Designing a minibinder against a Mucilaginibacter DUF1080 protein

The binder covers a patch of loops and helices on a DUF1080 domain-containing protein from Mucilaginibacter. One target loop presents a phenylalanine, a leucine and a histidine in a row, and the rest of the patch mixes nonpolar and aromatic side chains with arginines and acidic residues.

Target sequence: MKKLFFLLAMLTSVGTAFSQKLDLQKMLAGHKLAGVPASDAQPMQDGDKKGITIKNNVWLTGVDFSYGTIEVDIKGRNEFLHSFPGIAFHAADTSKNYDVVYFRPFNFQHADTARRKWSVQYVSLPYYPYDRLRKENTGQFESEIFPNPKPGGWLHARIVVSRDSIKVYVNGMNKPSLVTKNLQMRPNGQVGLWADLTTADFANLSINKDN

Starting minibinder, 72 residues: MKSHNSQLAETLVDKFGFSEDFVEKMVMNMGLYKAFEGVEIDFEKLTQEDFLELAKGKNPKVYEFFIEELKQ

Co-folded model of the target and the binder:
């Protein structure tokens, strides 16, 4: 009886590692992605990175996310002021009201090292766009990523969303690349793939909701 | 490999001396890339005056933001 009880306790502890892995290609084929026309989302495979290429924003239907962890592999483009890939979340109105964590791949290893401090960004739209945050709260909602990812390469993002904070970990690092307030403290909403201005690739998406 | 949009942004910053922050604001908030969509540009020969004349013709609001920035 005592050993069986410990086994069940161990299984329930391991059971908290059940994250929802989201097969983006199956979601695309099954019409579970809302947003731009289907021509702006295509299946993609790059080695072990199986997912989709998108242009513009794509929203996950049937997913309501509050707090927890979003993990995803992202490949942007090394194109100055043209590639801003990321994850949108807590969308109440996917046209204007959501939070975004996004990257500027063209800044990761920029020859002008002063621009590298603008590598990962948090915004809370519409009231807290990047330019307001940079002007009014300089250095608090964006950061350099160490070690600096390759601009046209894959990165792994682990985005930890709580009621009062956003933490972004890149490429399995223990130290977060960005720690910010959760500016509007939204309680829940939709999750989206955010590929502003040009295409980006997304693979290995998982969402682990807090209890 | 550089897109048309990225070459425009690089020209504005590196050749014409606009700050990256200003150009990014024009890209993200003011439709800079849409204003020049489909416009053939020889970026090696483009002058600031040529750019401003193109902007004025394509999107007077974009043009006025650039003019105001030059007064700074």
């Amino acid at each position: 009886m005592k050993k069986l009880f410990f086994l069940l306790a161990m299984l329930t502890s391991v059971g908290t590692a059940f994250s929802q892995k989201l097969d983006l290609q199956k979601m695309l084929a099954g019409h579970k992605l809302a947003g731009v026309p289907a021509s702006d989302a295509q299946p993609m495979q790059d080695g072990d990175k199986k997912g989709i290429t998108i242009k513009n924003n794509v929203w996950l239907t049937g997913v309501d996310f509050s707090y927890g962890t979003i993990e995803v592999d992202i490949k942007g483009r090394n194109e100055f002021l043209h590639s801003f890939p990321g994850i949108a979340f807590h969308a109440a109105d996917t046209s204007k009201n959501y939070d975004v964590v996004y990257f500027r791949p063209f800044n990761f290893q920029h020859a002008d090292t002063a621009r590298r401090k603008w590598s990962v960004q948090y915004v809370s739209l519409p009231y807290y766009p990047y330019d307001r945050l940079r002007k009014e709260n300089t250095g608090q909602f964006e950061s350099e990523i160490f070690p600096n990812p390759k601009p046209g390469g894959w990165l792994h993002a682990r985005i930890v969303v709580s009621r009062d904070s956003i933490k972004v970990y890149v490429n399995g690092m223990n130290k977060p690349s960005l720690v910010t307030k959760n500016l509007q403290m939204r309680p829940n909403g939709q999750v989206g793939l955010w590929a502003d201005l040009t295409t980006a690739d997304f693979a290995n998406l998982s969402i682990n909701k807090d209890n | 490999m550089k897109s048309h949009n990225s070459q425009l942004a690089e020209t504005l910053v590196d050749k014409f001396g606009f700050s990256e922050d200003f150009v990014e604001k024009m890209v993200m908030n003011m439709g800079l890339y849409k204003a020049f969509e489909g416009v053939e540009i020889d970026f090696e020969k483009l002058t600031q005056e040529d750019f401003l004349e193109l902007a004025k013709g394509k999107n007077p609001k974009v043009y006025e933001f650039f003019i105001e920035e030059l007064k700074q």

The binder's first helix lies along target residues E79 to H82. Its second helix reaches L81, F84, Y130 and the arginines, while its third sets Y33 against target L81, H82 and L197. Nothing is measured in a lab: structures are predicted, and each effect is judged by how a model scores the interface. Each round makes substitutions in the binder, starting from the best design so far.

Round 1 changes N to H at position 5, E to W at position 10 and V to W at position 13, all in the first helix. N5 hydrogen-bonds to target H82, while E10 and V13 rest against target F80. The variant scores far below the starting design and is dropped. It cannot be placed reliably on the target, possibly because two tryptophans crowd F80.

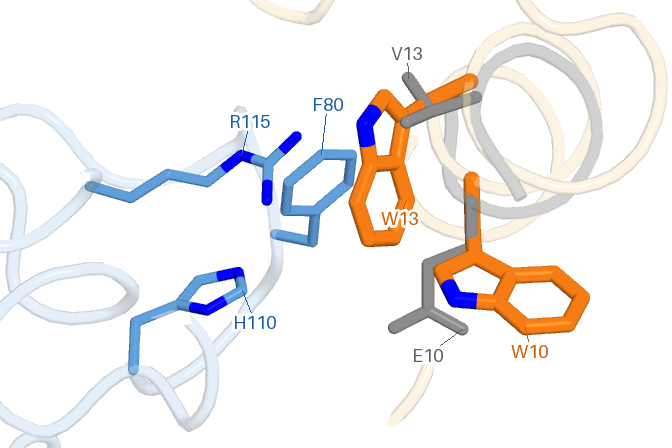
V to W at position 13 and E to W at position 10, with old side chains gray, new ones orange, and target F80, H110 and R115 blue. These views use one predicted model apiece and draw its polar contacts as dashes; only those that persist from model to model count as bonds in the text.

Round 2 changes E to D at position 20 and L to K at position 54. E20, in the second helix, touches target F80, L81 and W118 and forms a salt bridge with R115; L54, in the fourth, has no lasting target contact. This design scores above the start, and both substitutions carry forward. D20 keeps the salt bridge and the W118 contact but leaves F80 and L81. A shorter side chain may fit better here, though its effect is not separated from that of K54.

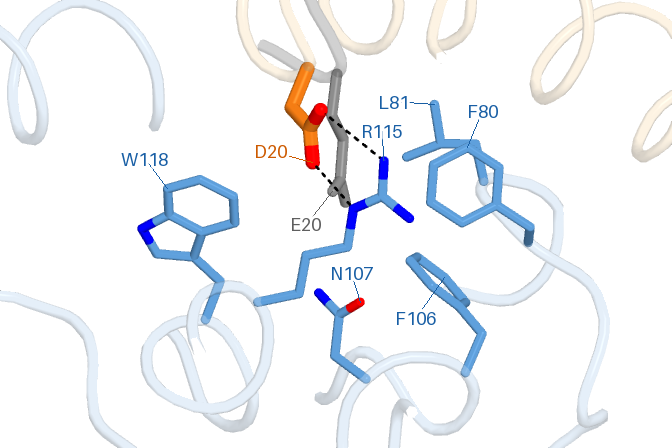
E to D at position 20, with target F80, L81, R115 and W118.

Round 3 changes N to D at position 5 and S to E at position 6. N5 hydrogen-bonds to target H82, and S6 touches target E79 and bonds to the F80 backbone. The pair scores far below the best design so far. The new residues keep those contacts, but binder S3 loses its hydrogen bonds to E79 and H82. Adding two negative charges near the acidic E79 is a plausible cause.

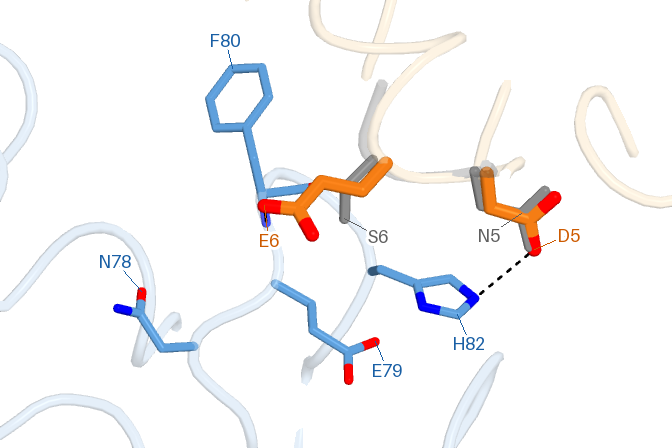
S to E at position 6 and N to D at position 5, near target E79, F80 and H82.

Round 4 spans three helices: V to D at position 13, M to L at position 28 and Y to S at position 33. On the target, V13 touches F80, M28 meets F84, Y130 and W194, and Y33 lies against L81, H82 and L197, hydrogen-bonding to the L81 backbone. The result scores far below the best design so far. No dependable arrangement emerges, perhaps because so much nonpolar contact is disturbed at once.

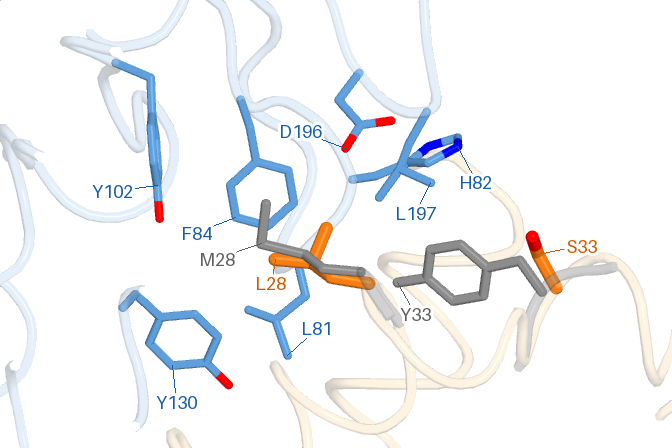
M to L at position 28 and Y to S at position 33, overlaid on the earlier pose with target L81, H82, F84, Y130 and L197.

Round 5 makes one substitution, D to V at position 20, replacing a residue that pairs with target R115 and touches W118. It scores above the best design so far and is kept. Valine gives up the salt bridge and nestles against F80, R115 and W118. A compact nonpolar group seems to suit these rings and the hydrocarbon part of the arginine better than a charge does.

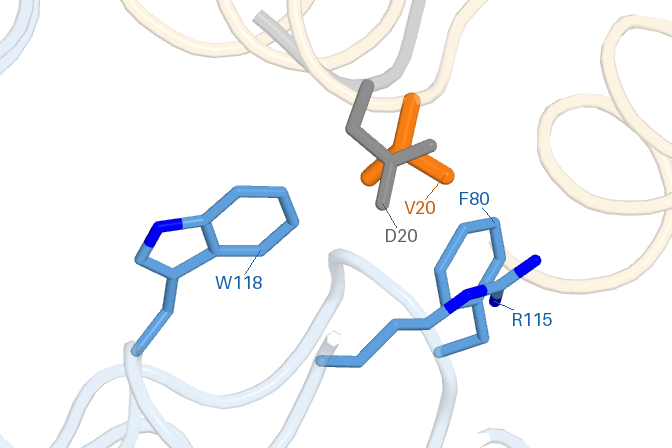
D to V at position 20, among target F80, R115 and W118.

Round 6 changes A to I at position 9, E to L at position 10 and D to W at position 21. A9 sits against target F80 and L81, E10 touches F80, and D21 has a salt bridge to target R134 and a backbone hydrogen bond to Y130. The combination scores far below the best design so far. Its placement is uncertain; crowding at position 9 or loss of the salt bridge could be responsible.

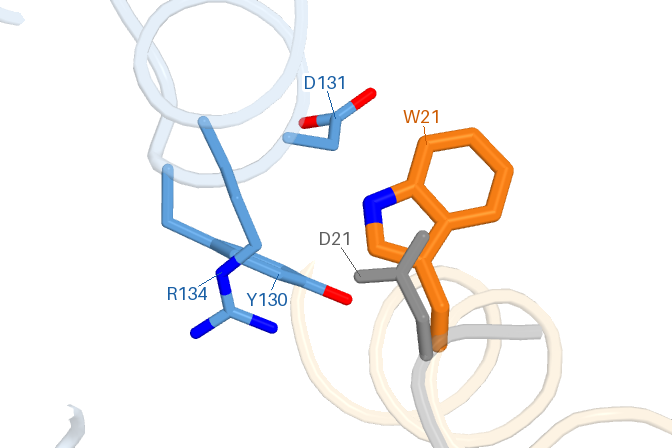
D to W at position 21, with target Y130, D131 and R134.

Round 7 changes S to A at position 6 and F to K at position 65. S6 contacts target E79 and the F80 backbone, whereas F65, in the fifth helix, is outside the interface. The variant scores about level with the best design so far and is not kept. A6 still touches E79 but loses the F80 hydrogen bond. Elsewhere in the binder, S3 gains a backbone hydrogen bond to target E79 and D21 loses one to target Y130, so the changes may roughly cancel.

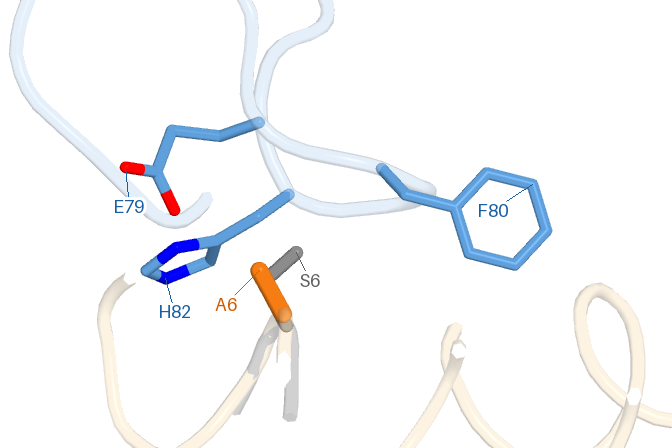
S to A at position 6, beside target E79, F80 and H82.

Round 8 alters the second helix: E to F at position 24, K to I at position 25 and M to W at position 28. E24 pairs with target R104 and touches L81, F84 and Y130. K25 contacts target Y130 and D131, and M28 lies on F84 and Y130. This design scores far below the best design so far. The model finds no convincing complex, and the large rings may overfill the space while leaving R104 without a partner.

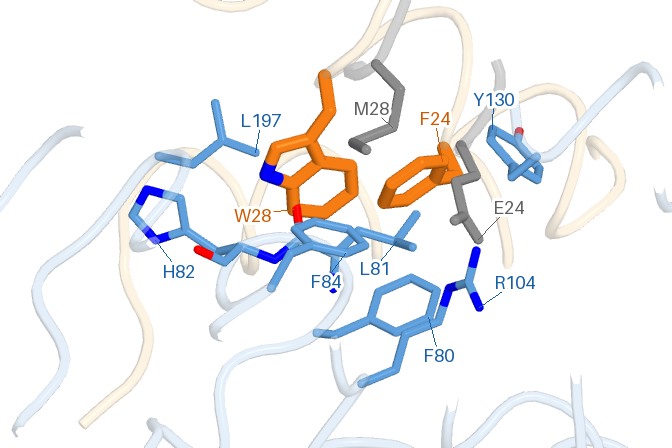
E to F at position 24 and M to W at position 28, overlaid on the earlier pose with target L81, F84, R104 and Y130.

Round 9 tries S to A at position 6 alone, removing the hydroxyl beside target E79 and F80. It scores about the same as the best design so far, so serine stays. The F80 hydrogen bond again disappears as binder S3 gains a backbone bond to E79, which suggests that this hydroxyl is dispensable.

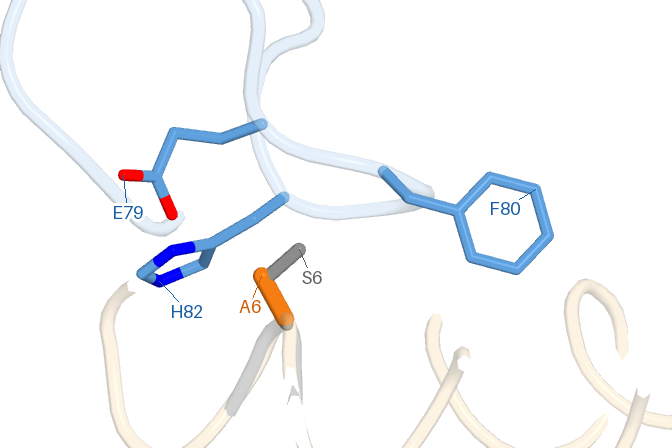
S to A at position 6, with target E79, F80 and H82.

Round 10 changes K to L at position 58, a fourth-helix site with no regular target partner. The design scores essentially level with the best design so far and is set aside. Leucine also stays clear of the target, which probably explains the lack of effect.

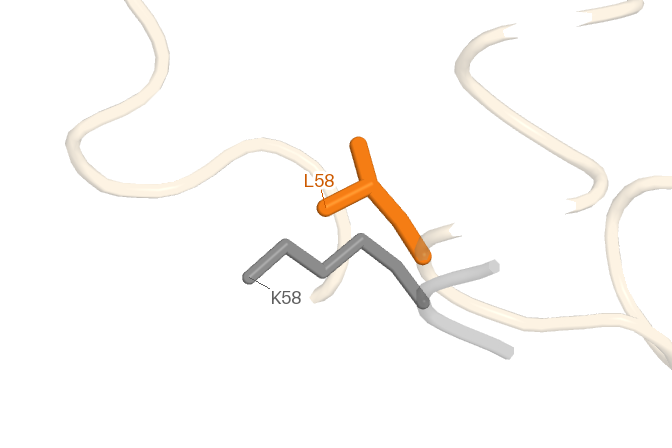
K to L at position 58, with no target residue near enough to draw.

Round 11 changes N to F at position 29, Q to E at position 48 and K to L at position 58. N29, in the second helix, hydrogen-bonds to target D131; the other two lie off the interface in the fourth helix. The variant scores above the best design so far, and all three substitutions carry forward. F29 lies against target P129, Y130 and D131. Aromatic rings stack well on proline and tyrosine, and L58 alone makes little difference, so F29 is the likeliest contributor, although no variant isolates it.

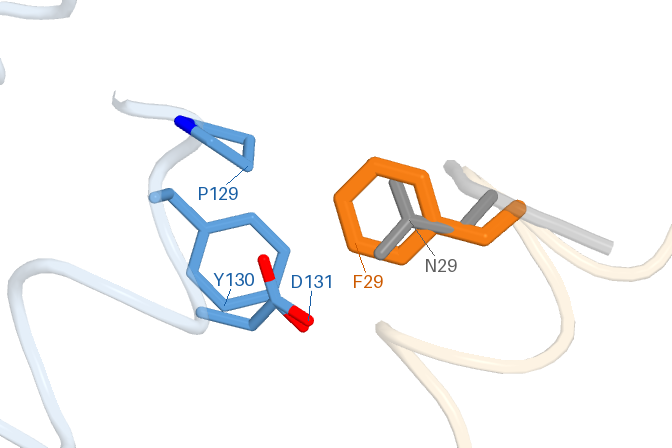
N to F at position 29, with target P129, Y130 and D131.

Round 12 changes S to Q at position 3 and V to F at position 20. S3, in the binder's opening loop, hydrogen-bonds to target E79 and H82, and V20 sits among target F80, R115 and W118. The pair scores far below the best design so far. There is no trustworthy pose to inspect, but either new residue may be too large for its site.

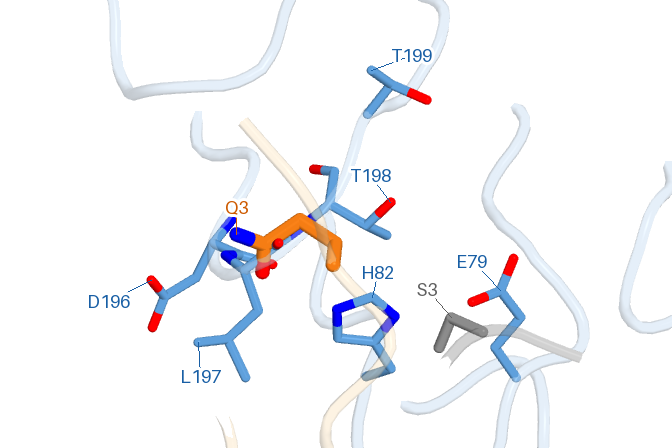
S to Q at position 3, overlaid on the earlier pose with target E79, H82, D196 and L197.

Round 13 changes H to F at position 4, V to E at position 20 and F to E at position 29. H4 has no consistent partner, V20 touches target F80, R115 and W118, and F29 covers target P129, Y130 and D131. The result scores far below the best design so far. F4 stays free, E20 restores a salt bridge to R115, and binder K25 gains one to D131. However, E29 puts a negative charge beside D131, and that repulsion and the lost nonpolar side chains probably outweigh the new pairings.

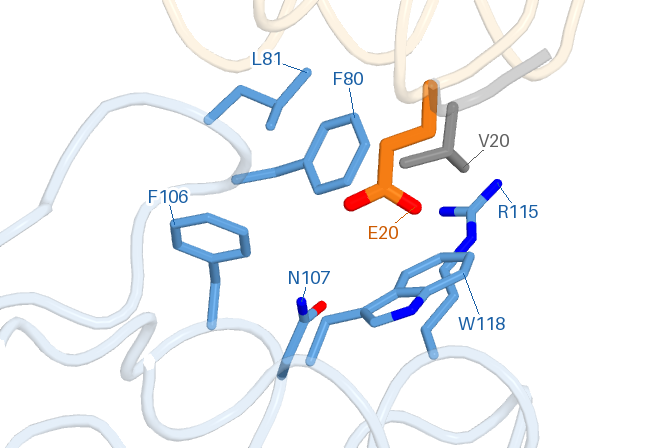
V to E at position 20, with target F80, L81, R115 and W118.

Round 14 changes M to Y at position 1 and E to Y at position 10. M1 makes no stable target contact, while E10 leans on target F80. This variant scores far below the best design so far. Its position on the target is unresolved, so contacts offer no explanation. Every variant replacing E10 fares similarly, which hints that the position matters, though each has other substitutions too.

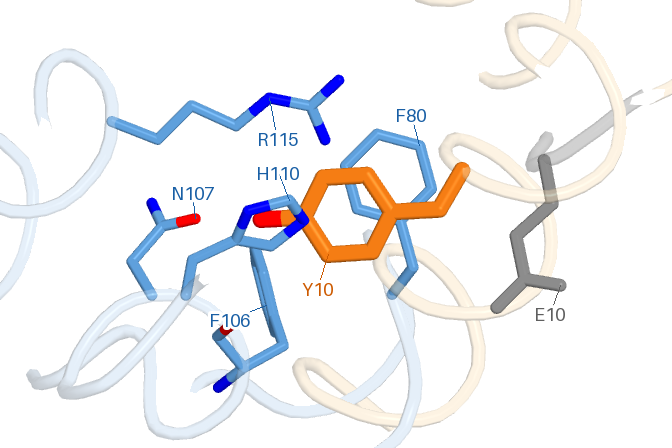
E to Y at position 10, overlaid on the earlier pose with target F80, H110 and R115.

Round 15 changes S to Q at position 6, F to E at position 29 and F to L at position 65. S6 contacts target E79 and F80, F29 rests on target P129, Y130 and D131, and F65 is off the interface. The design scores far below the best design so far. Q6 touches only E79, L65 remains free, and E29 again sits near D131. Binder S3 loses its bond to E79 and binder D14 loses a salt bridge to target R115. New contacts from binder K25 and M28 to target D131 and Y102, respectively, apparently cannot compensate. As in round 13, repulsion at position 29 is a suspect.

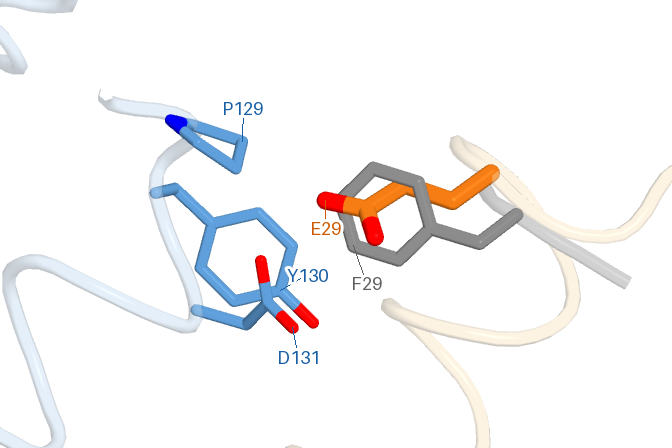
F to E at position 29, beside target P129, Y130 and D131.

Round 16 changes E to Q at position 24, where glutamate pairs with target R104 and touches L81, F84 and Y130. It scores below the best design so far and is dropped. Q24 keeps L81 and Y130 but loses F84 and the salt bridge. Glutamine is nearly the same size, so the charge itself appears to matter.

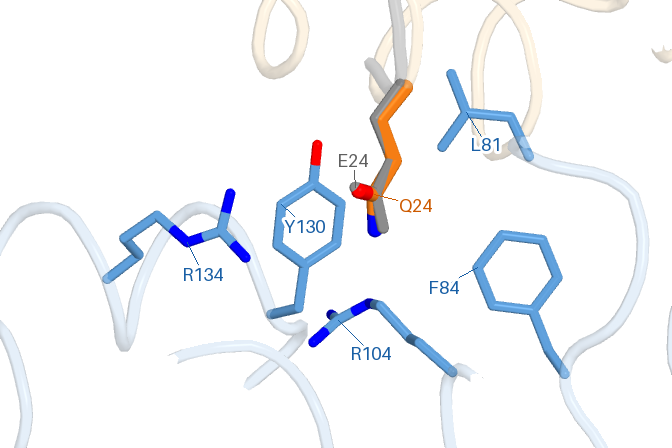
E to Q at position 24, with target L81, F84, R104 and Y130.

The best design overall comes from round 11. It carries V20, F29, E48, K54 and L58, scores far above the start, and has a confidently predicted interface.

Final sequence: MKSHNSQLAETLVDKFGFSVDFVEKMVMFMGLYKAFEGVEIDFEKLTEEDFLEKAKGLNPKVYEFFIEELKQ

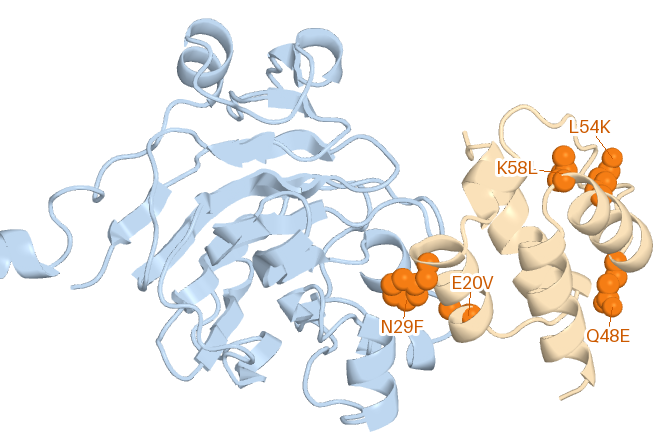
The final complex, with the target pale blue, the binder pale orange and side chains that differ from the start as orange spheres.

The predictions favor a binder that fits closely around target F80, L81 and H82. Binder A9, E10, V13, V23 and Y33 supply the packing, while the small polar S3 and N5 supply hydrogen bonds, and position 6 accepts serine or alanine. On the second helix, they favor a compact nonpolar residue at position 20, facing target F80, R115 and W118, and a negative charge at position 24, facing target R104. Single substitutions support both preferences. Less direct evidence favors methionine at position 28 against target F84 and Y130, and an aromatic ring at position 29 over target P129 and Y130. Binder D14 and D21 complete the interface by pairing with target R115 and R134.

The predictions disfavor neutralizing binder E24. From combined substitutions, where blame is less certain, they also argue against adding acids near target E79 or D131, crowding F80 and F84 with large rings, and stripping nonpolar contact from binder positions 13 and 33.